Fitting a nanobody to a DUF6985 domain

A protein surface that mixes acidic loops with exposed nonpolar side chains poses an awkward chemical problem. A binder has to cover the greasy parts while leaving the charged and polar groups beside them with partners or water. The site here was such a surface, on a DUF6985 domain-containing protein from Coriobacteriia, and the binder was a 115-residue nanobody. All the structures and binding effects below were computed, and none was measured.

Target sequence: MSKVDKTIWGRKLQLKVIYDCFEDEKIAPSQEKALSSFLGDCPEVELSLASLKNYCEKHSAGKIKADDIDNVYKYVVPRSIFVMRKPKGAVALLCDFKFDIEHGIAIVFKDGRLESITTQNAVM

Starting nanobody: QVQLVESGGGLVQAGGSLRLSCAASGFTFGSLWSAWYRQAPGKEREWVAAIKGSRGDTKYADSVKGRFTISRDNAKNTVYLQMNSLKPEDTAVYYCYVLRRREYWGQGTQVTVSA

Predicted starting complex, target first:
């Protein structure tokens, strides 16, 4: 099983890599490029923290404020990198989310830029 | 907690049909990736069929194309494997598989196809 090391929001993680492929499909060249870009120098991961904190506040039913979040890992824990087949150039960081255990969080990066913060079922 | 419960296995004569069910609790199958795998005695586990994405795209192993159909009923939160024209070589334990942020496997259901 593929796992990669990546430092995310100040913590070194070992993340599972999931390709958007049927069992008998080959990994597309665009998927290889997307993962390579994300694992390389992708400063948008660290820049996404402010947007993620806003997302946490919005979905907390008033329980927390974004400005009060000093350790985002209390609410969001990255688990895997989903390498999307469509759109090309996109990966989603799939995370557990304290305020939505069923759907979690998917943080989508496309061509090294933050594209969206949404639920797992919106991207898979 | 995510739980997967397979049912519908059993003994059937060659040429017959069975419908396997995988009921889930703790999540909805809607847009999630689901699959069936099988393992015959003395063989490695092999992929059989998958359904993925919100549109429900499907794909099948060559050995089962035209005979097996994977489907999803979101109202019942259940994934099915309809198995027609069964052959003795389809004898195996069939496993339900779901991918969320990590993999989940059912405990398996035995299918035995007699000549």
């Amino acid at each position: 099983m593929s796992k990669v090391d990546k430092t995310i929001w100040g913590r070194k993680l070992q993340l599972k890599v999931i390709y958007d492929c049927f069992e008998d499909e080959k990994i597309a060249p665009s998927q290889e490029k997307a993962l390579s870009s994300f694992l390389g120098d992708c400063p948008e991961v660290e820049l996404s923290l402010a947007s993620l904190k806003n997302y946490c506040e919005k979905h907390s039913a008033g329980k927390i404020k974004a400005d009060d979040i000093d350790n985002v890992y209390k609410y969001v824990v990255p688990r895997s990198i989903f390498v999307m087949r469509k759109p090309k150039g996109a990966v989603a960081l799939l995370c557990d989310f304290k305020f939505d255990i069923e759907h979690g969080i998917a943080i989508v990066f496309k061509d090294g830029r933050l594209e969206s913060i949404t639920t797992q079922n919106a991207v898979m | 907690q995510v739980q997967l419960v397979e049912s519908g296995g059993g003994l059937v004569q060659a040429g017959g049909s069975l419908r396997l069910s995988c009921a889930a609790s703790g999540f909805t199958f809607g847009s999630l990736w689901s699959a069936w795998y099988r393992q015959a005695p003395g063989k490695e586990r092999e992929w059989v069929a998958a359904i993925k994405g919100s549109r429900g795209d499907t794909k099948y192993a060559d050995s089962v194309k035209g005979r097996f159909t994977i489907s999803r009923d979101n109202a019942k939160n259940t994934v099915y494997l309809q198995m027609n024209s069964l052959k003795p070589e389809d004898t195996a334990v069939y496993y339900c598989y779901v991918l969320r942020r990590r993999e989940y496997w059912g405990q398996g259901t035995q299918v035995t196809v007699s000549a």

Residues are numbered sequentially along each chain, without an antibody numbering scheme. Each variant was made from the current lead, initially the starting nanobody, and compared with it.

The first variant changed Lys52 to Asp in CDR2, one of the nanobody's three binding loops. The lysine had formed a salt bridge with the target's Asp20 and rested against its Phe22. The predicted affinity conferred by this edit trailed that of the current lead by a wide margin. No reliable bound arrangement emerged, probably because an attraction to Asp20 had become a repulsion.

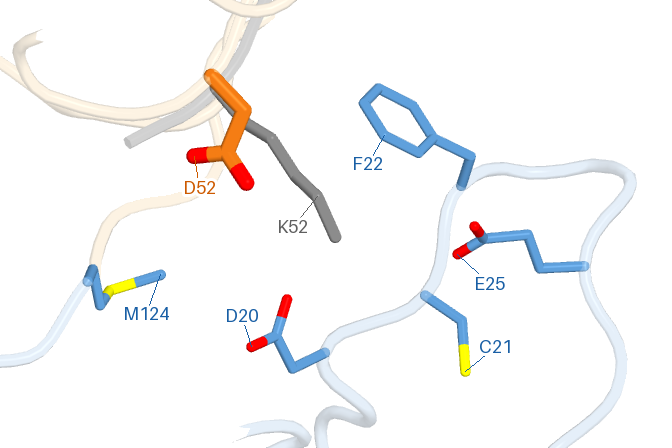
Lys52 to Asp, overlaid on the earlier pose near the target's Asp20 and Phe22, with the old side chain gray, the new one orange and target residues blue. Here and below, any dashes link polar atoms that lie close in one sampled model; some don't hold up in repeat predictions, and the text doesn't count them.

Also in CDR2, Ser54 to Arg replaced a residue that only grazed the target's Met124. The sequence containing it was predicted to bind about as tightly as before. Arginine lay against the target's Ala122 and hydrogen bonded to its backbone, while the binder's Asp57 reached Phe22 and its Ser31 left the target's Asn121. The gains and the loss may have cancelled, and the edit was not kept.

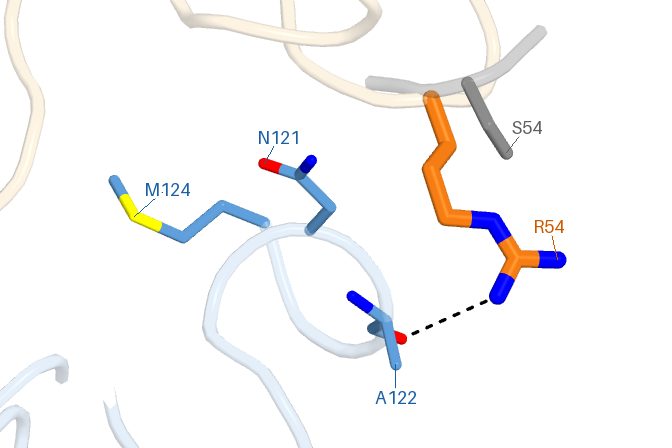
Ser54 to Arg beside the target's Asn121, Ala122 and Met124.

The next variant combined Phe27 to Gln, Thr28 to His and Leu32 to His in CDR1 with Leu99 to Phe in CDR3. Thr28 had hydrogen bonded to the target's Glu102, Phe27 and Leu32 had brushed its Glu102 and Gln120 respectively, and Leu99 had covered its Ile18 and Met124. Should the binder carry all four, the model said, its affinity would fall steeply. The complex had no dependable structure, and no single edit could be blamed.

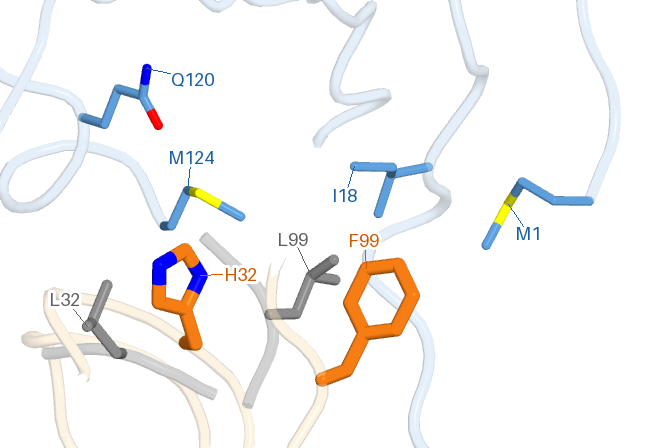
Leu99 to Phe and Leu32 to His near the target's Ile18, Gln120 and Met124.

Another set comprised Ala50 to Val and Gly53 to Asn in CDR2, plus Leu99 to Tyr and Arg101 to Phe in CDR3. On the target, Ala50 had touched Phe22, Gly53 had skimmed Met124, and Leu99 had met Ile18 and Met124. Arg101 had paired with the target's Asp96 amid a web of hydrogen bonds. The computed affinity fell far short of the current lead's, with no credible binding mode. Losing the arginine's polar network was a plausible cause, though untested on its own here.

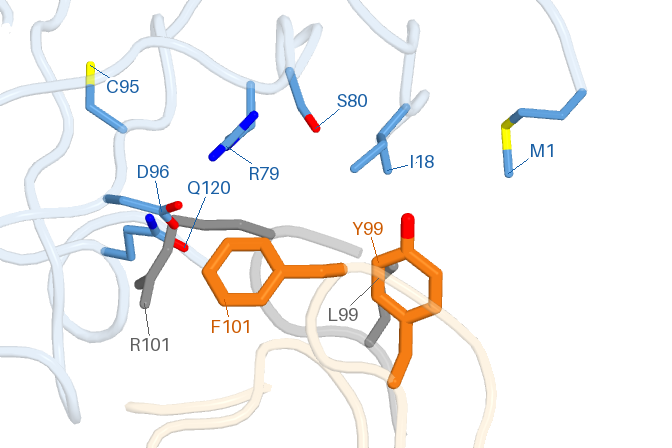
Arg101 to Phe and Leu99 to Tyr, with the target's Ile18, Asp96 and Gln120.

Leu99 to Tyr then came with Lys59 to Asp in CDR2. Leu99 had lain over the target's Ile18 and Met124, while Lys59 had touched its Phe22 and formed a salt bridge with its Asp24. This sequence was predicted to bind far more loosely and could not be placed with confidence. Charge reversal beside Asp24 or extra bulk at position 99 may have been hard to accommodate in this setting.

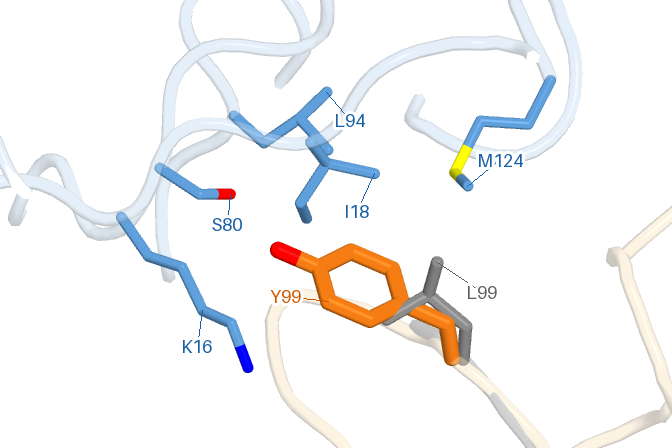
Leu99 to Tyr, overlaid on the earlier pose near the target's Lys16, Ile18 and Met124.

The same Lys59 to Asp and Leu99 to Tyr were next joined by Phe29 to Leu in CDR1 and Arg100 to Leu in CDR3. Phe29 had no lasting contact, whereas Arg100 had hydrogen bonded to the target's Ile101, Glu102 and Gln120. With these four, affinity was expected to rise, and the variant became the current lead.

The nanobody shifted on the target. Tyr99 still covered Ile18 and Met124 and now hydrogen bonded to the target's Lys16. Leu100 and Phe27 settled against the target's His103, and Thr28 traded its side-chain bond to Glu102 for backbone bonds to His103 and Asn121. Leu29 scarcely reached Asn121, and Asp59 sat near the like-charged Asp24. Evidently one or both of the added edits rescued the other pair, perhaps by allowing this new seating.

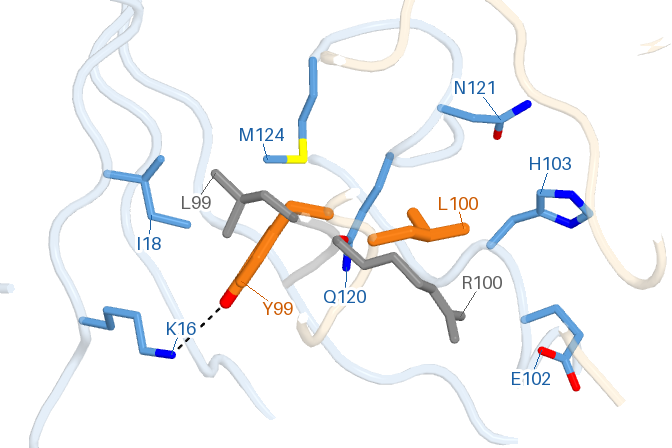
Arg100 to Leu and Leu99 to Tyr among the target's Lys16, Ile18, His103 and Met124.

Asp59 to Ser removed the negative charge that lay against the target's Phe22 and near its Asp24. The modelled affinity roughly equalled that of the current lead. Serine kept the Phe22 contact and hydrogen bonded to Asp24, so the earlier repulsion had probably cost little, perhaps because water screened it. Asp59 stayed.

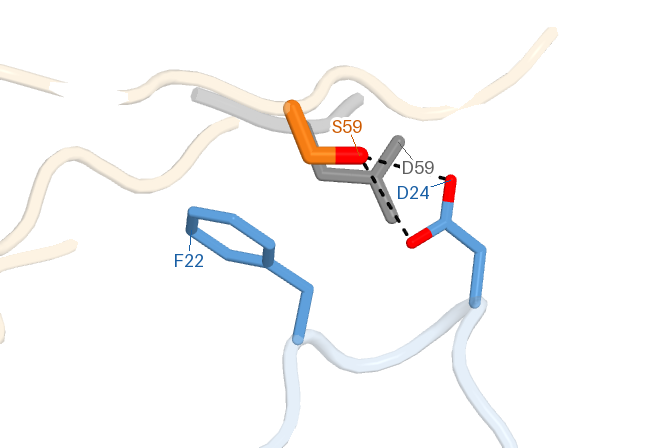
Asp59 to Ser beside the target's Phe22 and Asp24.

Leu100 to Lys put a charge where leucine had leaned on the target's His103. The resulting sequence was predicted to bind much more loosely. Lysine formed a salt bridge with the target's Glu102, and the binder's Gly53 gained a backbone bond to Met124, but Phe27 and Thr28 lost their hold on His103 and Asn121. The new ion pair apparently could not pay for unseating CDR1.

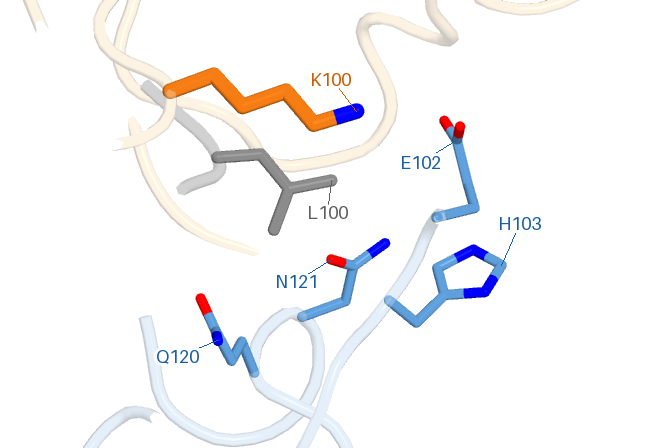
Leu100 to Lys near the target's Glu102, His103, Gln120 and Asn121.

Trp33 to Leu shrank a CDR1 residue that, since the shift, had only skimmed the target's Cys21, Phe22 and Met124. Should the binder carry this edit, the prediction ran, its affinity would rise, and it joined the current lead. Leucine made only faint contact with Cys21 and Met124, while the binder's Arg101 came to rest on the target's Ile101. Shedding an underused ring may have let the loops settle, though the contacts explained little.

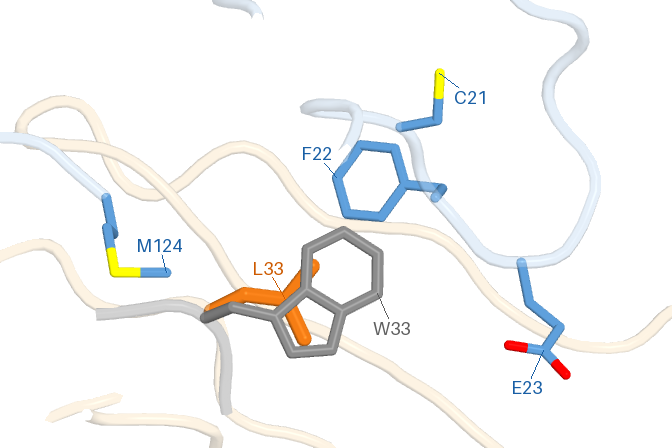
Trp33 to Leu near the target's Cys21, Phe22 and Met124.

Gly30 to Asn added a side chain where CDR1 had just grazed the target's Asn121. The predicted affinity about matched the current lead's, and the edit was set aside. Asn30 pressed against Asn121 and Ala122, and the binder's Ser31, Leu32 and Leu100 added contacts to Asn121. However, Arg101 lost its salt bridge to the target's Asp96, which may have offset those gains.

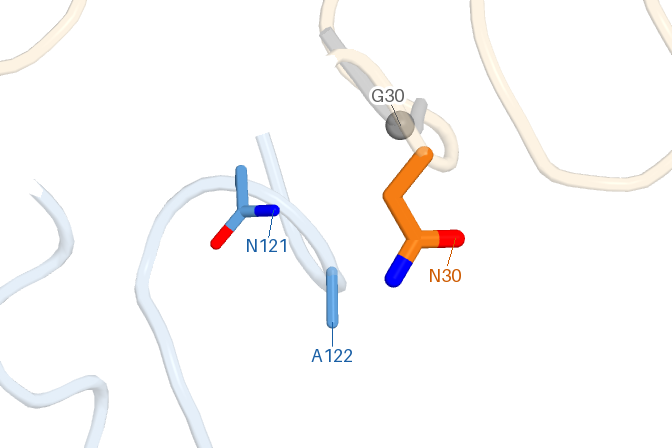
Gly30 to Asn beside the target's Asn121 and Ala122.

Leu100 to Lys was tried again, now with Leu33 present and with Leu100 resting on the target's Gln120. The sequence was computed to bind far more loosely, this time without a trustworthy structure. Both lysine results suggested that the shifted interface suited a nonpolar side chain here.

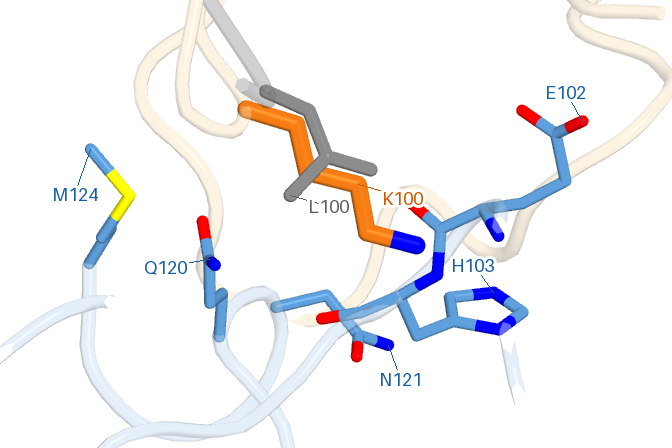
Leu100 to Lys, overlaid on the earlier pose near the target's Glu102, His103 and Gln120.

Phe27 to Ser removed the CDR1 ring that lay against the target's His103. With this edit, affinity was expected to drop sharply. Serine hydrogen bonded to His103, but the binder's Thr28 lost its backbone bonds to His103 and Asn121, and Ser31 lost its own to Asn121. The ring had probably been holding the whole loop in position.

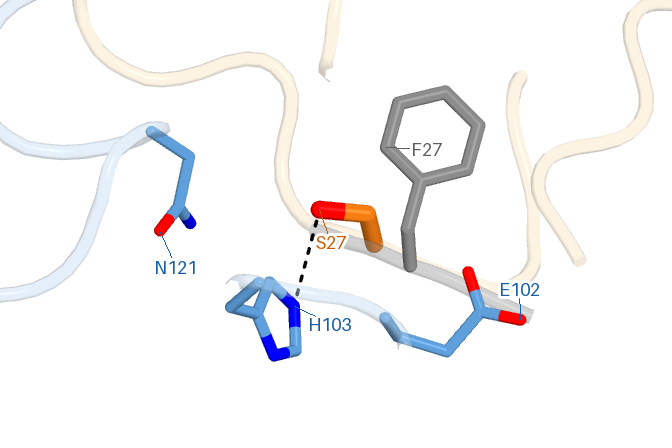
Phe27 to Ser near the target's Glu102, His103 and Asn121.

Asp59 to Tyr and Leu100 to Phe placed aromatic rings where the old residues had touched the target's Phe22 and Gln120 respectively. The predicted affinity lagged far behind the current lead's, and no convincing complex formed. Either ring might have been too bulky, but the pairing left that unresolved.

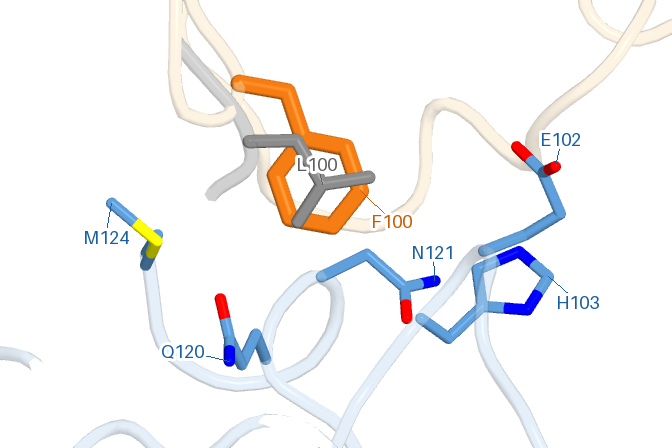
Leu100 to Phe near the target's His103, Gln120 and Asn121.

Arg101 to Lys kept the charge of a residue that paired with the target's Asp96, touched its Ile101 and hydrogen bonded to that residue's backbone. The lysine sequence was predicted to bind much more loosely. The nanobody moved, and Lys101 found no stable partner. Charge alone seemed insufficient, since arginine's flat guanidinium group can donate hydrogen bonds in directions that lysine's amine cannot match.

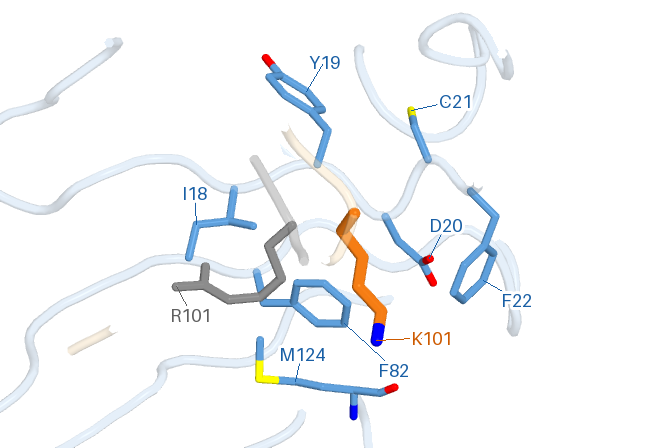
Arg101 to Lys, with the old binder laid onto the new pose near the target's Ile18, Asp20 and Phe22.

Ser31 to His changed a CDR1 residue that touched the target's Ala122 and bonded backbone to backbone with its Asn121. Should the binder carry histidine, its modelled affinity would hold about steady, so serine stayed. His31 preserved both contacts and added a hydrogen bond to the Ala122 backbone. The main chain probably did most of the work here.

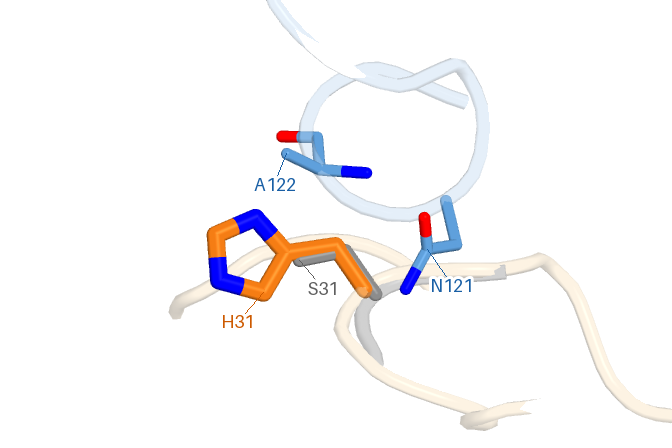
Ser31 to His beside the target's Asn121 and Ala122.

One variant combined Leu33 to Tyr, Arg55 to Gly, Asp59 to Lys and Tyr99 to Leu. Leu33 had brushed the target's Cys21 and Met124, Arg55 in CDR2 had no regular partner, Asp59 had touched Phe22, and Tyr99 had covered Ile18 and Met124. The predicted affinity trailed that of the current lead. Tyr33 reached Phe22 and Lys59 restored the Asp24 salt bridge, while Gly55 stayed out of contact and Leu99 let go of Ile18. Reduced coverage there or renewed bulk at position 33 could have contributed, but neither was isolated.

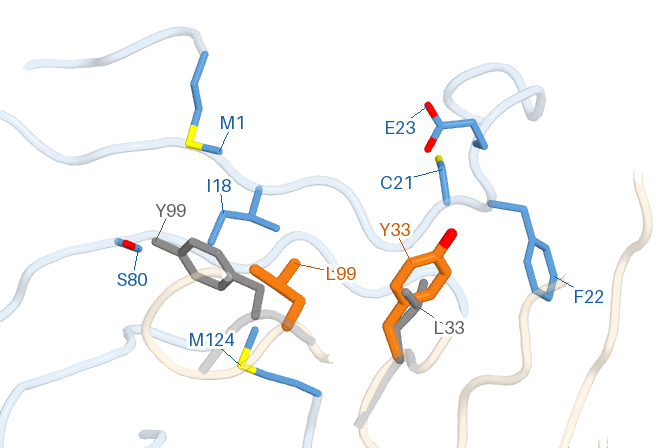
Tyr99 to Leu and Leu33 to Tyr near the target's Ile18, Phe22 and Met124.

Thr28 to His, Gly30 to Asn, Leu32 to Phe and Arg55 to Thr came together. Thr28 had made backbone bonds to the target's His103 and Asn121, Gly30 had grazed Asn121, Leu32 had lain against Asn121 and Met124, and Arg55 had been free. This sequence was predicted to bind far more loosely. Phe32 met His103 and Asn121, but the other new residues made no lasting contact. The binder's Phe27 left His103 and Ser31 lost its backbone bond, suggesting that CDR1 had slipped out of register.

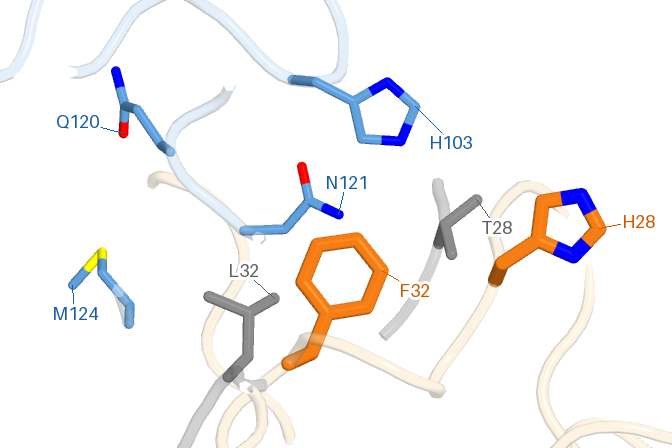
Leu32 to Phe and Thr28 to His near the target's His103, Asn121 and Met124.

Gly30 to Asn, at the fringe of the target's Asn121, was also paired with Arg55 to Glu, at a position with no persistent contact. With both, affinity was expected to rise, and this became the current lead. Asn30 again met Asn121 and Ala122, and the binder's Leu32 and Leu100 gained contacts with Asn121. Arg101 gave up the target's Asp96 but bonded to the backbone of its Glu102. Since Asn30 alone had made little difference, Glu55 seemed to matter, alone or in combination. It had no steady contact, so the reason remained unclear.

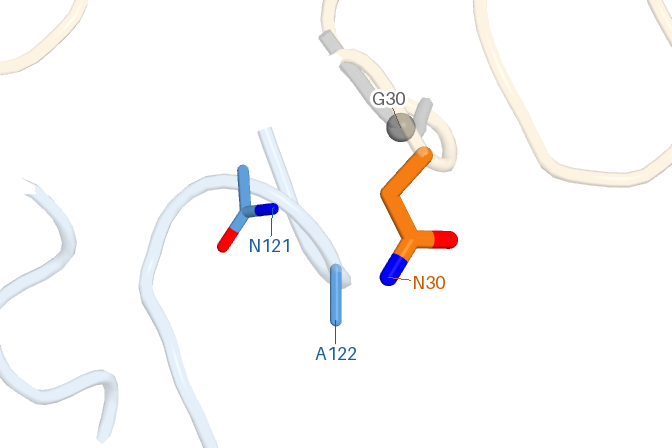
Gly30 to Asn with the target's Asn121 and Ala122.

That variant was the best overall, with a confidently modelled interface and far stronger predicted binding than the start. It carried Phe29 to Leu, Gly30 to Asn, Trp33 to Leu, Arg55 to Glu, Lys59 to Asp, Leu99 to Tyr and Arg100 to Leu.

Final nanobody: QVQLVESGGGLVQAGGSLRLSCAASGFTLNSLLSAWYRQAPGKEREWVAAIKGSEGDTDYADSVKGRFTISRDNAKNTVYLQMNSLKPEDTAVYYCYVYLRREYWGQGTQVTVSA

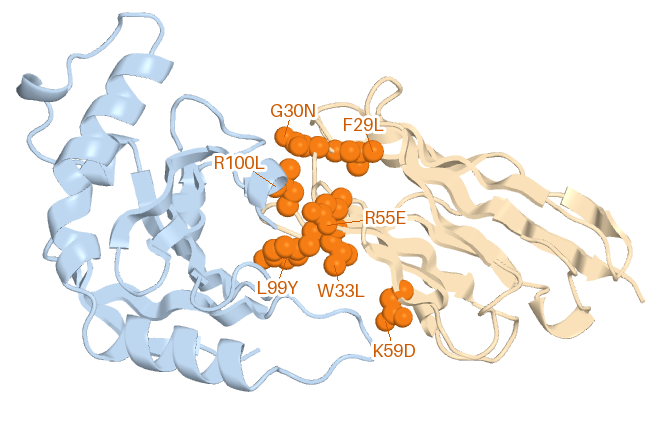
The whole final complex, with the target pale blue, the binder pale orange and side chains that differ from the start as orange spheres.

For this target, the predictions favor a CDR1 whose backbone bonds to the target's His103, Asn121 and Met124, supported by an aromatic ring at binder position 27 and a modest nonpolar residue such as leucine at 33. In CDR3 they favor tyrosine at 99 to cover Ile18 and Met124 and reach Lys16, leucine at 100 against His103, Gln120 and Asn121, and arginine at 101 beside the target's Ile101 and Glu102. The target's loop from Asp20 to Asp24 suits a positive Lys52, with the binder's Ala50 and Asp57 against Phe22 and its framework Tyr37 and Trp47 at Glu23. Binder positions 31, 54 and 59 looked more forgiving. The predictions argue against an acid at 52, serine at 27, lysine at 100 or 101, and any new polar contact that comes at the cost of CDR1's backbone bonds.